Our target is a PPOX class F420-dependent oxidoreductase from the Parcubacteria group, or possibly one domain of it. The site is a largely hydrophobic face of its β-sheet, bordered by polar and charged residues.

The target sequence: MAMSFPQNILDFLKEPNFMVLGTVRKDGTPQMTIVWFEHESGTFKISTTTQRVKYKNIAKNPNVTMLVYDRGNPYRYLQIQGKVSDIAKEGAHDFIDKLSGRYTGNAKYKNDPDRKEDRAIISIEPIRYSSIGFPTS

We start from this 63-residue minibinder: MPKRLVFDIDLKEDPKKIAAIKAELKKHGFPVFAENLDHIIDLVQEAFGSPTSKVRIEIDLNG

Here is the predicted structure of the unmutated complex.
């Protein structure tokens, strides 16, 4: 059984709030990056290029933490502990275009119009979560 | 305009760097993260049981 969220959290995850993705380096130092994300069918997905430190971190340690704050209400946030379950290059350029549409309204990612970046889709399965400012937690 | 900003911080030695990071977050459209930065750092460090006072923060200006 995949972990599930209550409906009010599922609705919140459909909003284009930013995520802080926490990964850990080899020496135990945490790294934080603000990223676009999508939550679909119980899986969190983010886009990255393969030369980024966060990509190298998850290759060594797939455990991540994800913080999603409400852009309109800073007292409402979600923290999800997750584990990377897949890294896929197929469809990665279409995925960043989809994220661009979700966050900017433009379904063509402006910073790589010729699709030259070595992009990957990182799929993250949630393990557990905590929430502040949502009913029941 | 740069694609990202990177901060390598030692929390015991660099308290003034936090103020600079907050300013950059506000400037680039992340005021909620700026306001909550200290709490966010604590939550991330707690999640990994970090053995150090060091953290690396990247701000992607383009998603």
């Amino acid at each position: 059984m995949a972990m599930s969220f209550p409906q009010n959290i599922l609705d919140f995850l459909k909003e284009p709030n930013f995520m802080v993705l926490g990964t850990v380096r080899k020496d135990g130092t945490p790294q934080m990056t603000i990223v676009w994300f999508e939550h679909e069918s119980g899986t969190f997905k983010i886009s990255t290029t393969t030369q980024r430190v966060k990509y190298k971190n998850i290759a060594k340690n797939p455990n991540v933490t994800m913080l999603v704050y409400d852009r309109g209400n800073p007292y409402r946030y979600l923290q999800i502990q997750g584990k990377v379950s897949d890294i896929a290059k197929e469809g990665a350029h279409d995925f960043i275009d989809k994220l661009s549409g979700r966050y900017t309204g433009n379904a063509k990612y402006k910073n790589d119009p010729d699709r030259k970046e070595d992009r990957a889709i990182i799929s993250i399965e949630p393990i557990r979560y905590s929430s502040i400012g949502f009913p029941t937690s | 305009m740069p694609k990202r900003l990177v901060f390598d911080i030692d929390l015991k030695e660099d308290p003034k760097k936090i103020a600079a990071i907050k300013a950059e977050l506000k400037k680039h459209g992340f005021p909620v993260f700026a306001e909550n930065l200290d709490h966010i750092i604590d939550l991330v460090q707690e999640a990994f049981g970090s053995p150090t006072s060091k953290v690396r923060i990247e701000i992607d200006l383009n998603g």

The binder's second helix lies across target Val20, Met32, Thr65, Leu67 and Tyr69, while its second strand pairs, backbone to backbone, with target Pro30 and Met32. All the structures and effects we discuss are computed, not measured, and judged at the predicted interface. Each mutant is compared with the incumbent, the best design so far.

We begin with D8S+V44A, and predicted binding is greatly reduced. Binder Asp8 has a salt bridge to target Arg25 that serine does not replace. On the helix, Val44 rests against target Met32 and Thr65, whereas the smaller alanine touches Pro30 and Met32. Either the lost charge pair or the thinner packing could be responsible.

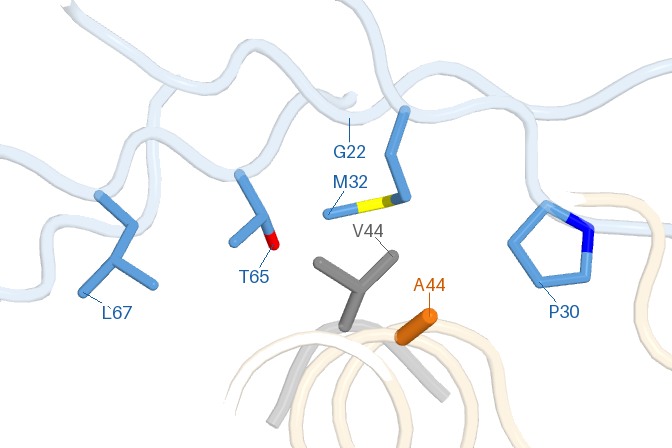
V44A near target Pro30, Met32 and Thr65, with the old side chain gray, the new one orange and target residues blue. These views use one predicted model apiece and draw its polar contacts as dashes; the description keeps to bonds found in a majority of the models.

With H28F+V32E+L43F+R56H, the modelled interface deteriorates sharply. Binder position 28 makes no stable contact either way. Glu32 gains a salt bridge to target Arg71 but loses valine's contact with Pro74, and Phe43 gives up leucine's packing on target Tyr77 and backbone hydrogen bond to Gln79. His56 replaces a like-charge encounter with target Arg25 by a hydrogen bond. Several of these changes look attractive, so the contacts do not readily explain the result.

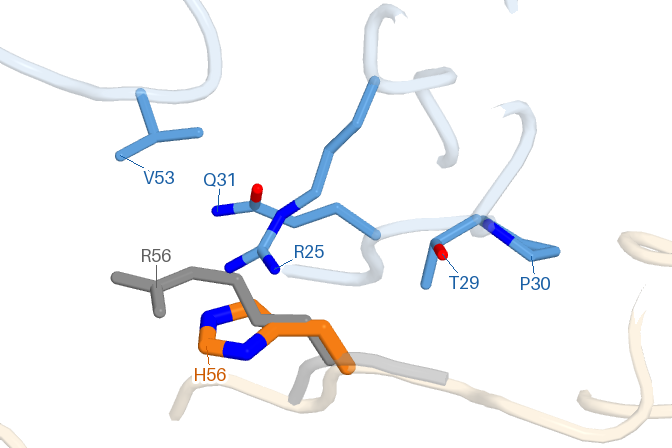
R56H beside target Arg25, Pro30 and Gln31.

For V55I+I57G, the predicted effect is strongly negative. Both positions lie on the binder's pairing strand. Ile55 keeps valine's contacts with target Pro30 and Met32, but Gly57 all but loses Met32, as does binder Ile40. Glycine is the likelier cause, since it removes a hydrophobic side chain and tends to loosen a strand.

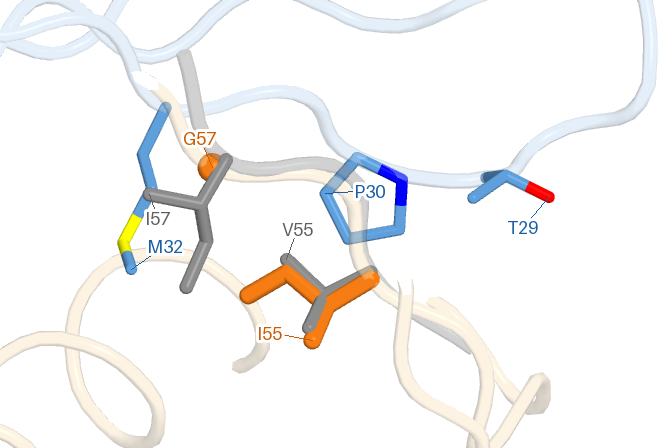
V55I+I57G with target Thr29, Pro30 and Met32.

A47H+E58W also lowers predicted binding by a wide margin. On the helix, His47 extends beyond alanine's contact with target Thr65 to Val64 and Gln81. On the strand, Trp58 keeps the backbone pairing but forfeits glutamate's hydrogen bond to target Gln31 and salt bridge to Arg52. Added bulk may be a poor exchange for those polar contacts.

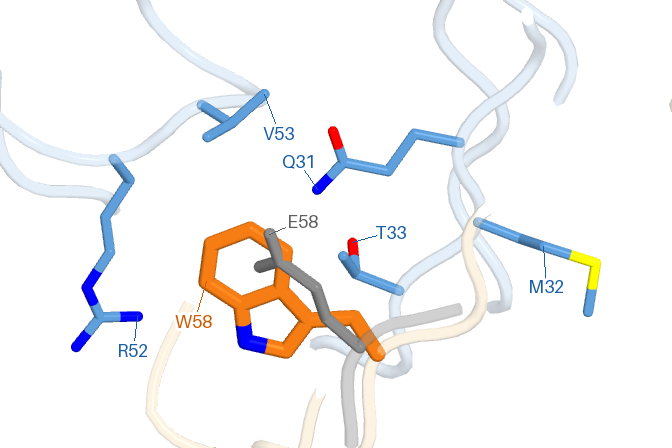
E58W among target Gln31, Thr33, Arg52 and Val53.

Next comes L25I+F33R+H39F+I41T, whose predicted effect is so negative that no reliable bound arrangement emerges. In the incumbent, Leu25 only grazes the target, His39 lies against target Tyr77, and Ile41 against Met32. Binder Phe33 occupies a hydrophobic patch of target Phe18, Val20, Ile34 and Tyr69. Burying arginine there is plausibly costly, though it is not tested alone.

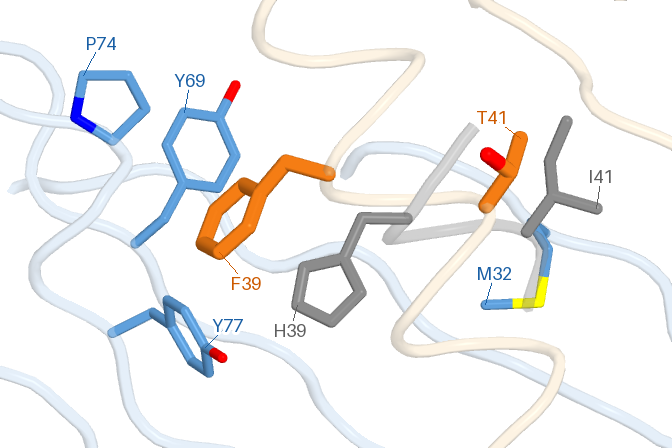
H39F+I41T with target Met32, Tyr69 and Tyr77.

Under L37M+E58L, the modelled interface deteriorates markedly. Binder Met37 loses leucine's faint contact with target Met32. Leu58 still packs on target Gln31 and Thr33, but cannot make glutamate's side-chain hydrogen bond or salt bridge. This second hydrophobic replacement suggests that position 58 prefers a polar residue, although both came with another substitution.

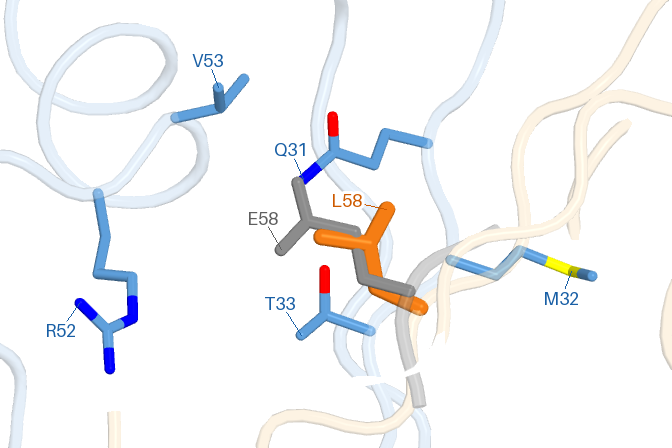
E58L beside target Gln31, Thr33 and Arg52.

F33Y+E35D+I40R+D60Y has a severely negative predicted effect, leaving the binder without a dependable placement. Its Glu35 is peripheral, but Ile40 sits centrally on target Val20, Met32, Leu67 and Tyr69, an unpromising home for a charge. Tyr33 brings a hydroxyl to the hydrophobic patch, and Tyr60 removes the acid that pairs with target Arg52 and Lys54. Any of these could contribute.

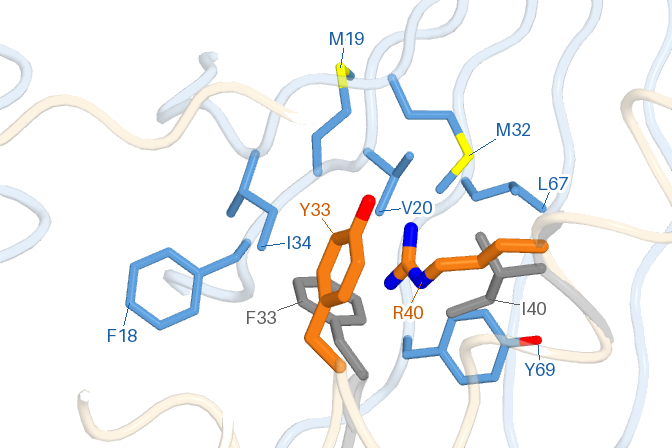
I40R+F33Y laid onto the incumbent's pose, with target Phe18, Val20, Met32, Leu67 and Tyr69.

With L25V+I40W, predicted binding is essentially unchanged. Binder Val25 has no lasting target contact. Trp40 keeps target Leu67 and Tyr69 and trades Val20 and Met32 for Tyr77, while binder Phe33 picks up Met32. The helix seems able to accommodate a larger hydrophobic residue by redistributing its contacts, but we keep the incumbent.

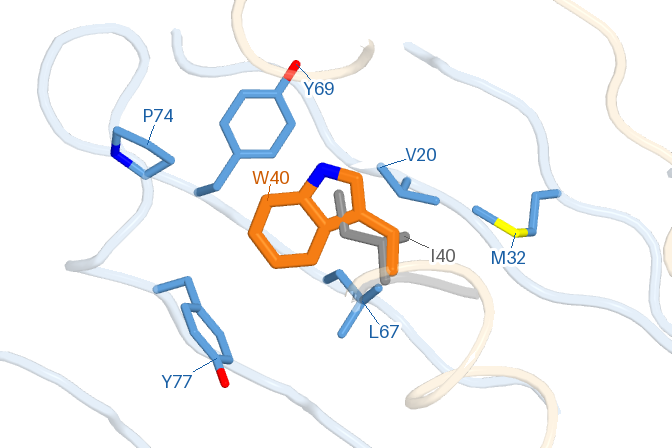
I40W among target Val20, Met32, Leu67, Tyr69 and Tyr77.

For F30H+N36E+I41L+Q45P, predicted binding falls steeply, and no trustworthy complex is found. In the incumbent, Phe30 covers target Phe18 and Ile34, Asn36 meets Tyr69, Ile41 meets Met32, and Gln45 skims Pro30. Histidine makes a hydrophobic contact more polar, and proline may disrupt the binder's main contact helix, but we cannot separate these effects.

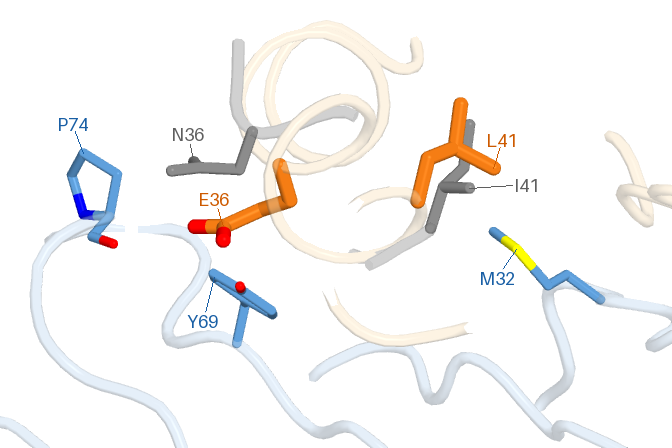
N36E+I41L superimposed on the incumbent's pose, with target Met32, Tyr69 and Pro74.

K3L+S50N leaves the modelled interface about as good as before. Binder Leu3 drops lysine's salt bridge to target Glu117, and Asn50 touches target Pro30 just as serine does. The bridge from binder Glu58 to target Arg52 also disappears, so neither charge pair looks essential.

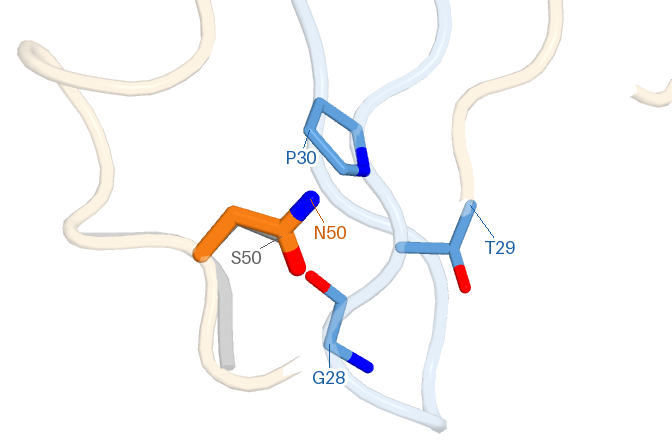
S50N next to target Gly28, Thr29 and Pro30.

With R4E+V55S, predicted binding is reduced. Binder Arg4 packs against target Arg52 despite their like charges, yet glutamate scarcely reaches it and forms no salt bridge. Ser55 nearly abandons valine's contacts with target Pro30 and Met32. Lost packing on the binder's two strands may outweigh any relief from repulsion.

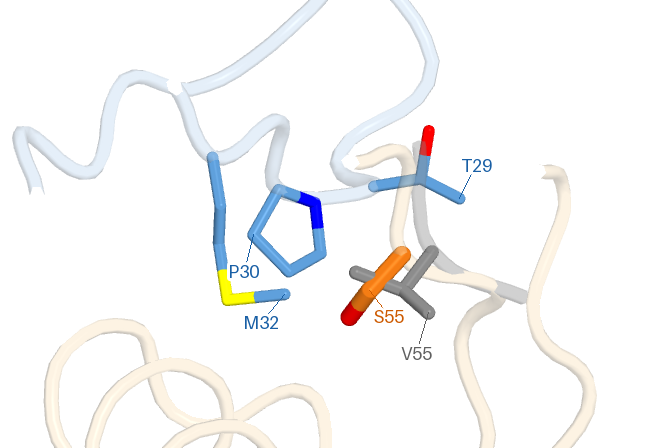
V55S near target Thr29, Pro30 and Met32.

The predicted effect of L25R+V32A+R56Q+E58D is heavily negative, with no credible docked structure. Binder position 25 gains a charge near target Ile34, and Ala32 offers less surface to target Tyr69, Arg71 and Pro74. Binder Arg56 and Glu58, both hydrogen-bonded to target Gln31 in the incumbent, are shortened. The cause remains unresolved.

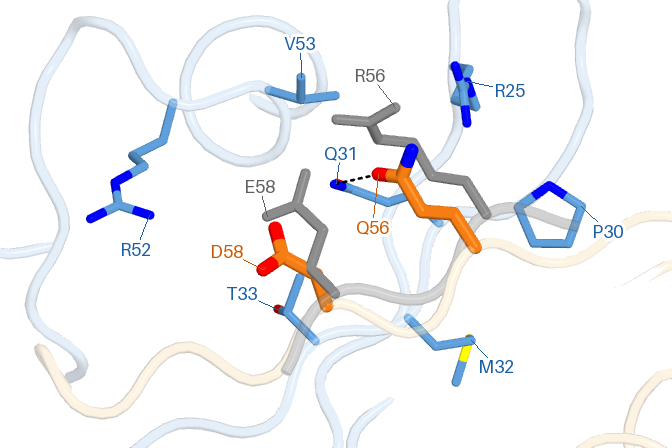
R56Q+E58D with target Arg25, Gln31, Thr33 and Arg52.

F30V+I40T+V55F+I59E makes the modelled interface deteriorate drastically, and again the binder cannot be placed with confidence. Val30 shrinks the side chain facing target Phe18, and Thr40 puts a small polar group over target Val20 and Leu67. Phe55 adds bulk by target Pro30, and Glu59 adds charge near Ile34. Together they probably spoil the hydrophobic fit.

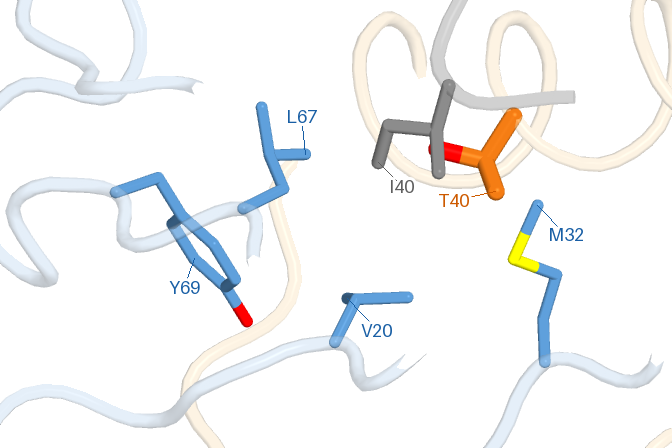
I40T facing target Val20, Met32, Leu67 and Tyr69.

For F33V+A47D, the predicted effect is roughly neutral. Binder Val33 holds on to target Val20 and Ile34 while releasing Phe18 and Tyr69, so an aromatic ring is not required here. Where alanine simply packs on target Thr65, Asp47 hydrogen-bonds to Thr65, Gln79 and Gln81. Gains and losses may cancel, and the incumbent stays.

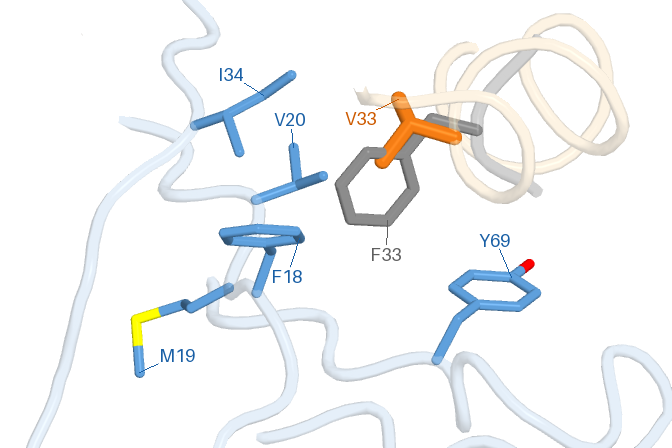
F33V beside target Phe18, Val20, Ile34 and Tyr69.

With V55I+G63P, predicted binding is improved, and this mutant becomes the incumbent. Binder Ile55 touches target Pro30 and Met32, as valine does. At the binder's C-terminus, glycine hardly meets target Trp36, whereas Pro63 packs against it and makes a backbone hydrogen bond to Arg119. The new contacts point to proline, whose rigid ring may steady the tail, though it is not tested alone. The earlier setback with V55I now looks more like the work of I57G.

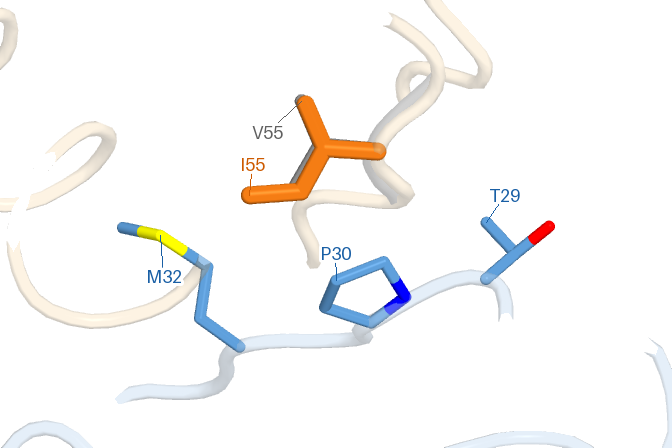
V55I against target Thr29, Pro30 and Met32.

On that background, F33I+V44I+A47S+N62D has a positive predicted effect and takes over as incumbent. Binder Ile33, like valine earlier, keeps only target Val20 and Ile34. Ile44 exchanges valine's contact with target Thr65 for Gly22, Met32 and Leu67. Ser47 adds hydrogen bonds to target Thr65, Gln79 and Gln81. Asp62 trades asparagine's hydrogen bond to target Asn111 for a salt bridge to Arg52, although it also approaches the like-charged Glu117. Fuller central packing and better-matched polar edges could both help, and no single substitution can claim the gain.

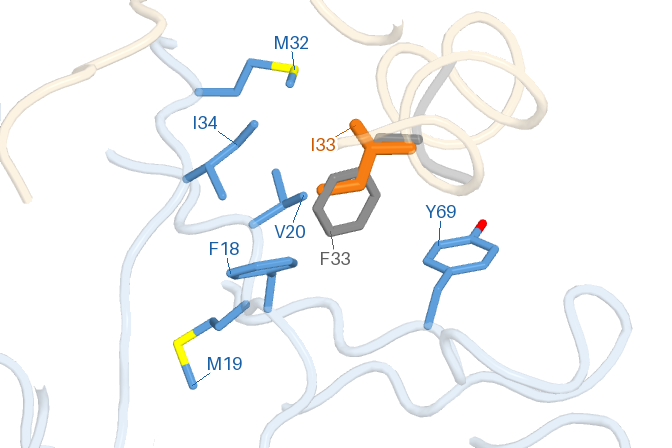
F33I near target Phe18, Val20, Ile34 and Tyr69.

V32S+L43T leaves predicted binding about level, so it is not carried forward. Binder Ser32 loses valine's packing on target Tyr69 but hydrogen-bonds to the backbone of Asp70 and Arg71. Thr43 retains target Leu67 and Gln79 while letting go of Tyr77. New hydrogen bonds along this loop-facing edge may offset the smaller hydrophobic surface.

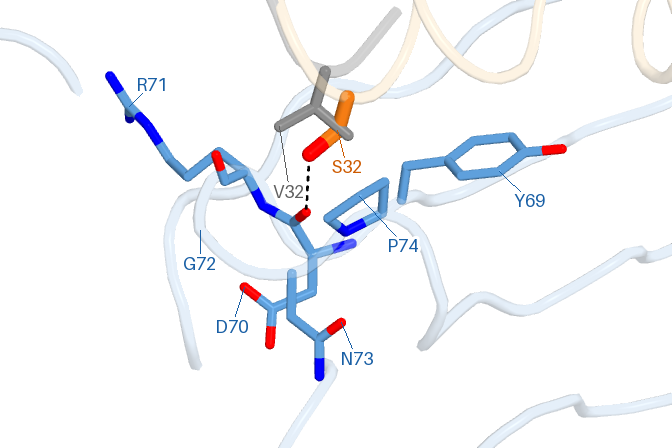
V32S beside target Tyr69, Asp70, Arg71 and Pro74.

With R4I+L25F, the modelled interface neither improves nor deteriorates appreciably. Binder Ile4 packs on target Arg52 without arginine's repulsion, and Phe25 turns leucine's marginal touch on target Ile34 into real packing. However, binder Asp62 loses its salt bridge to Arg52, which may offset those gains. The incumbent stands.

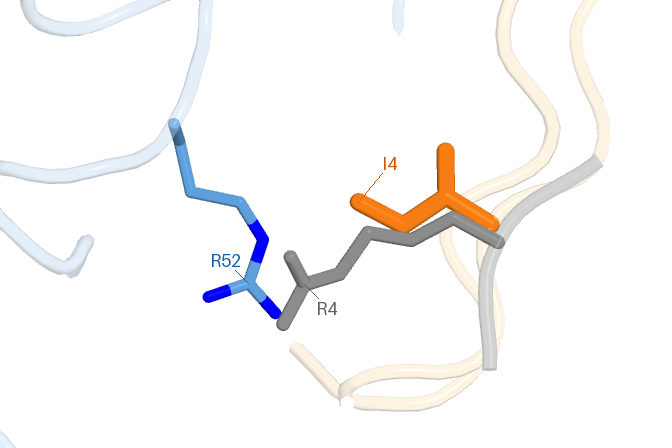
R4I beside target Arg52.

The best design overall therefore carries F33I+V44I+A47S+V55I+N62D+G63P. Its interface is confidently modelled, and its predicted binding is greatly improved over the start.

Its sequence: MPKRLVFDIDLKEDPKKIAAIKAELKKHGFPVIAENLDHIIDLIQESFGSPTSKIRIEIDLDP

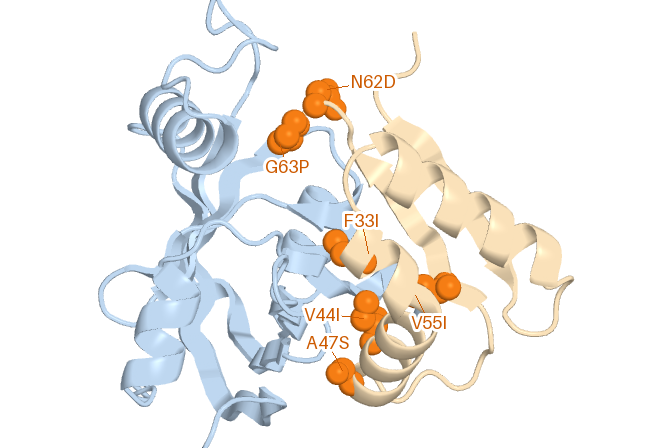
The final complex, with the target pale blue, the binder pale orange and the side chains that differ from the start as orange spheres.

So what does this target want? The predictions favor a helix that covers its sheet with hydrophobic side chains: isoleucine at binder positions 33, 40 and 44, over target Val20, Met32, Ile34 and Leu67, flanked by the binder's Phe30 and Phe48. Position 40 also tolerates tryptophan. At binder position 47, they favor a small hydrogen-bonding residue facing target Thr65, Gln79 and Gln81, while positions 32 and 43 can accept small polar groups.

They also favor a strand paired with target Pro30 and Met32, with branched hydrophobic residues at binder positions 55 and 57 and glutamate retained at 58. Acids at binder positions 60 and 62 suit the basic patch around target Arg52, Asp8 suits target Arg25, and a terminal proline suits target Trp36.

Since substitutions always come in groups, the warnings are inferences. The predictions argue against charges at binder positions 33 and 40, shrinking 44, 55 or 57, bulky hydrophobic residues at 58, and proline within the contact helix.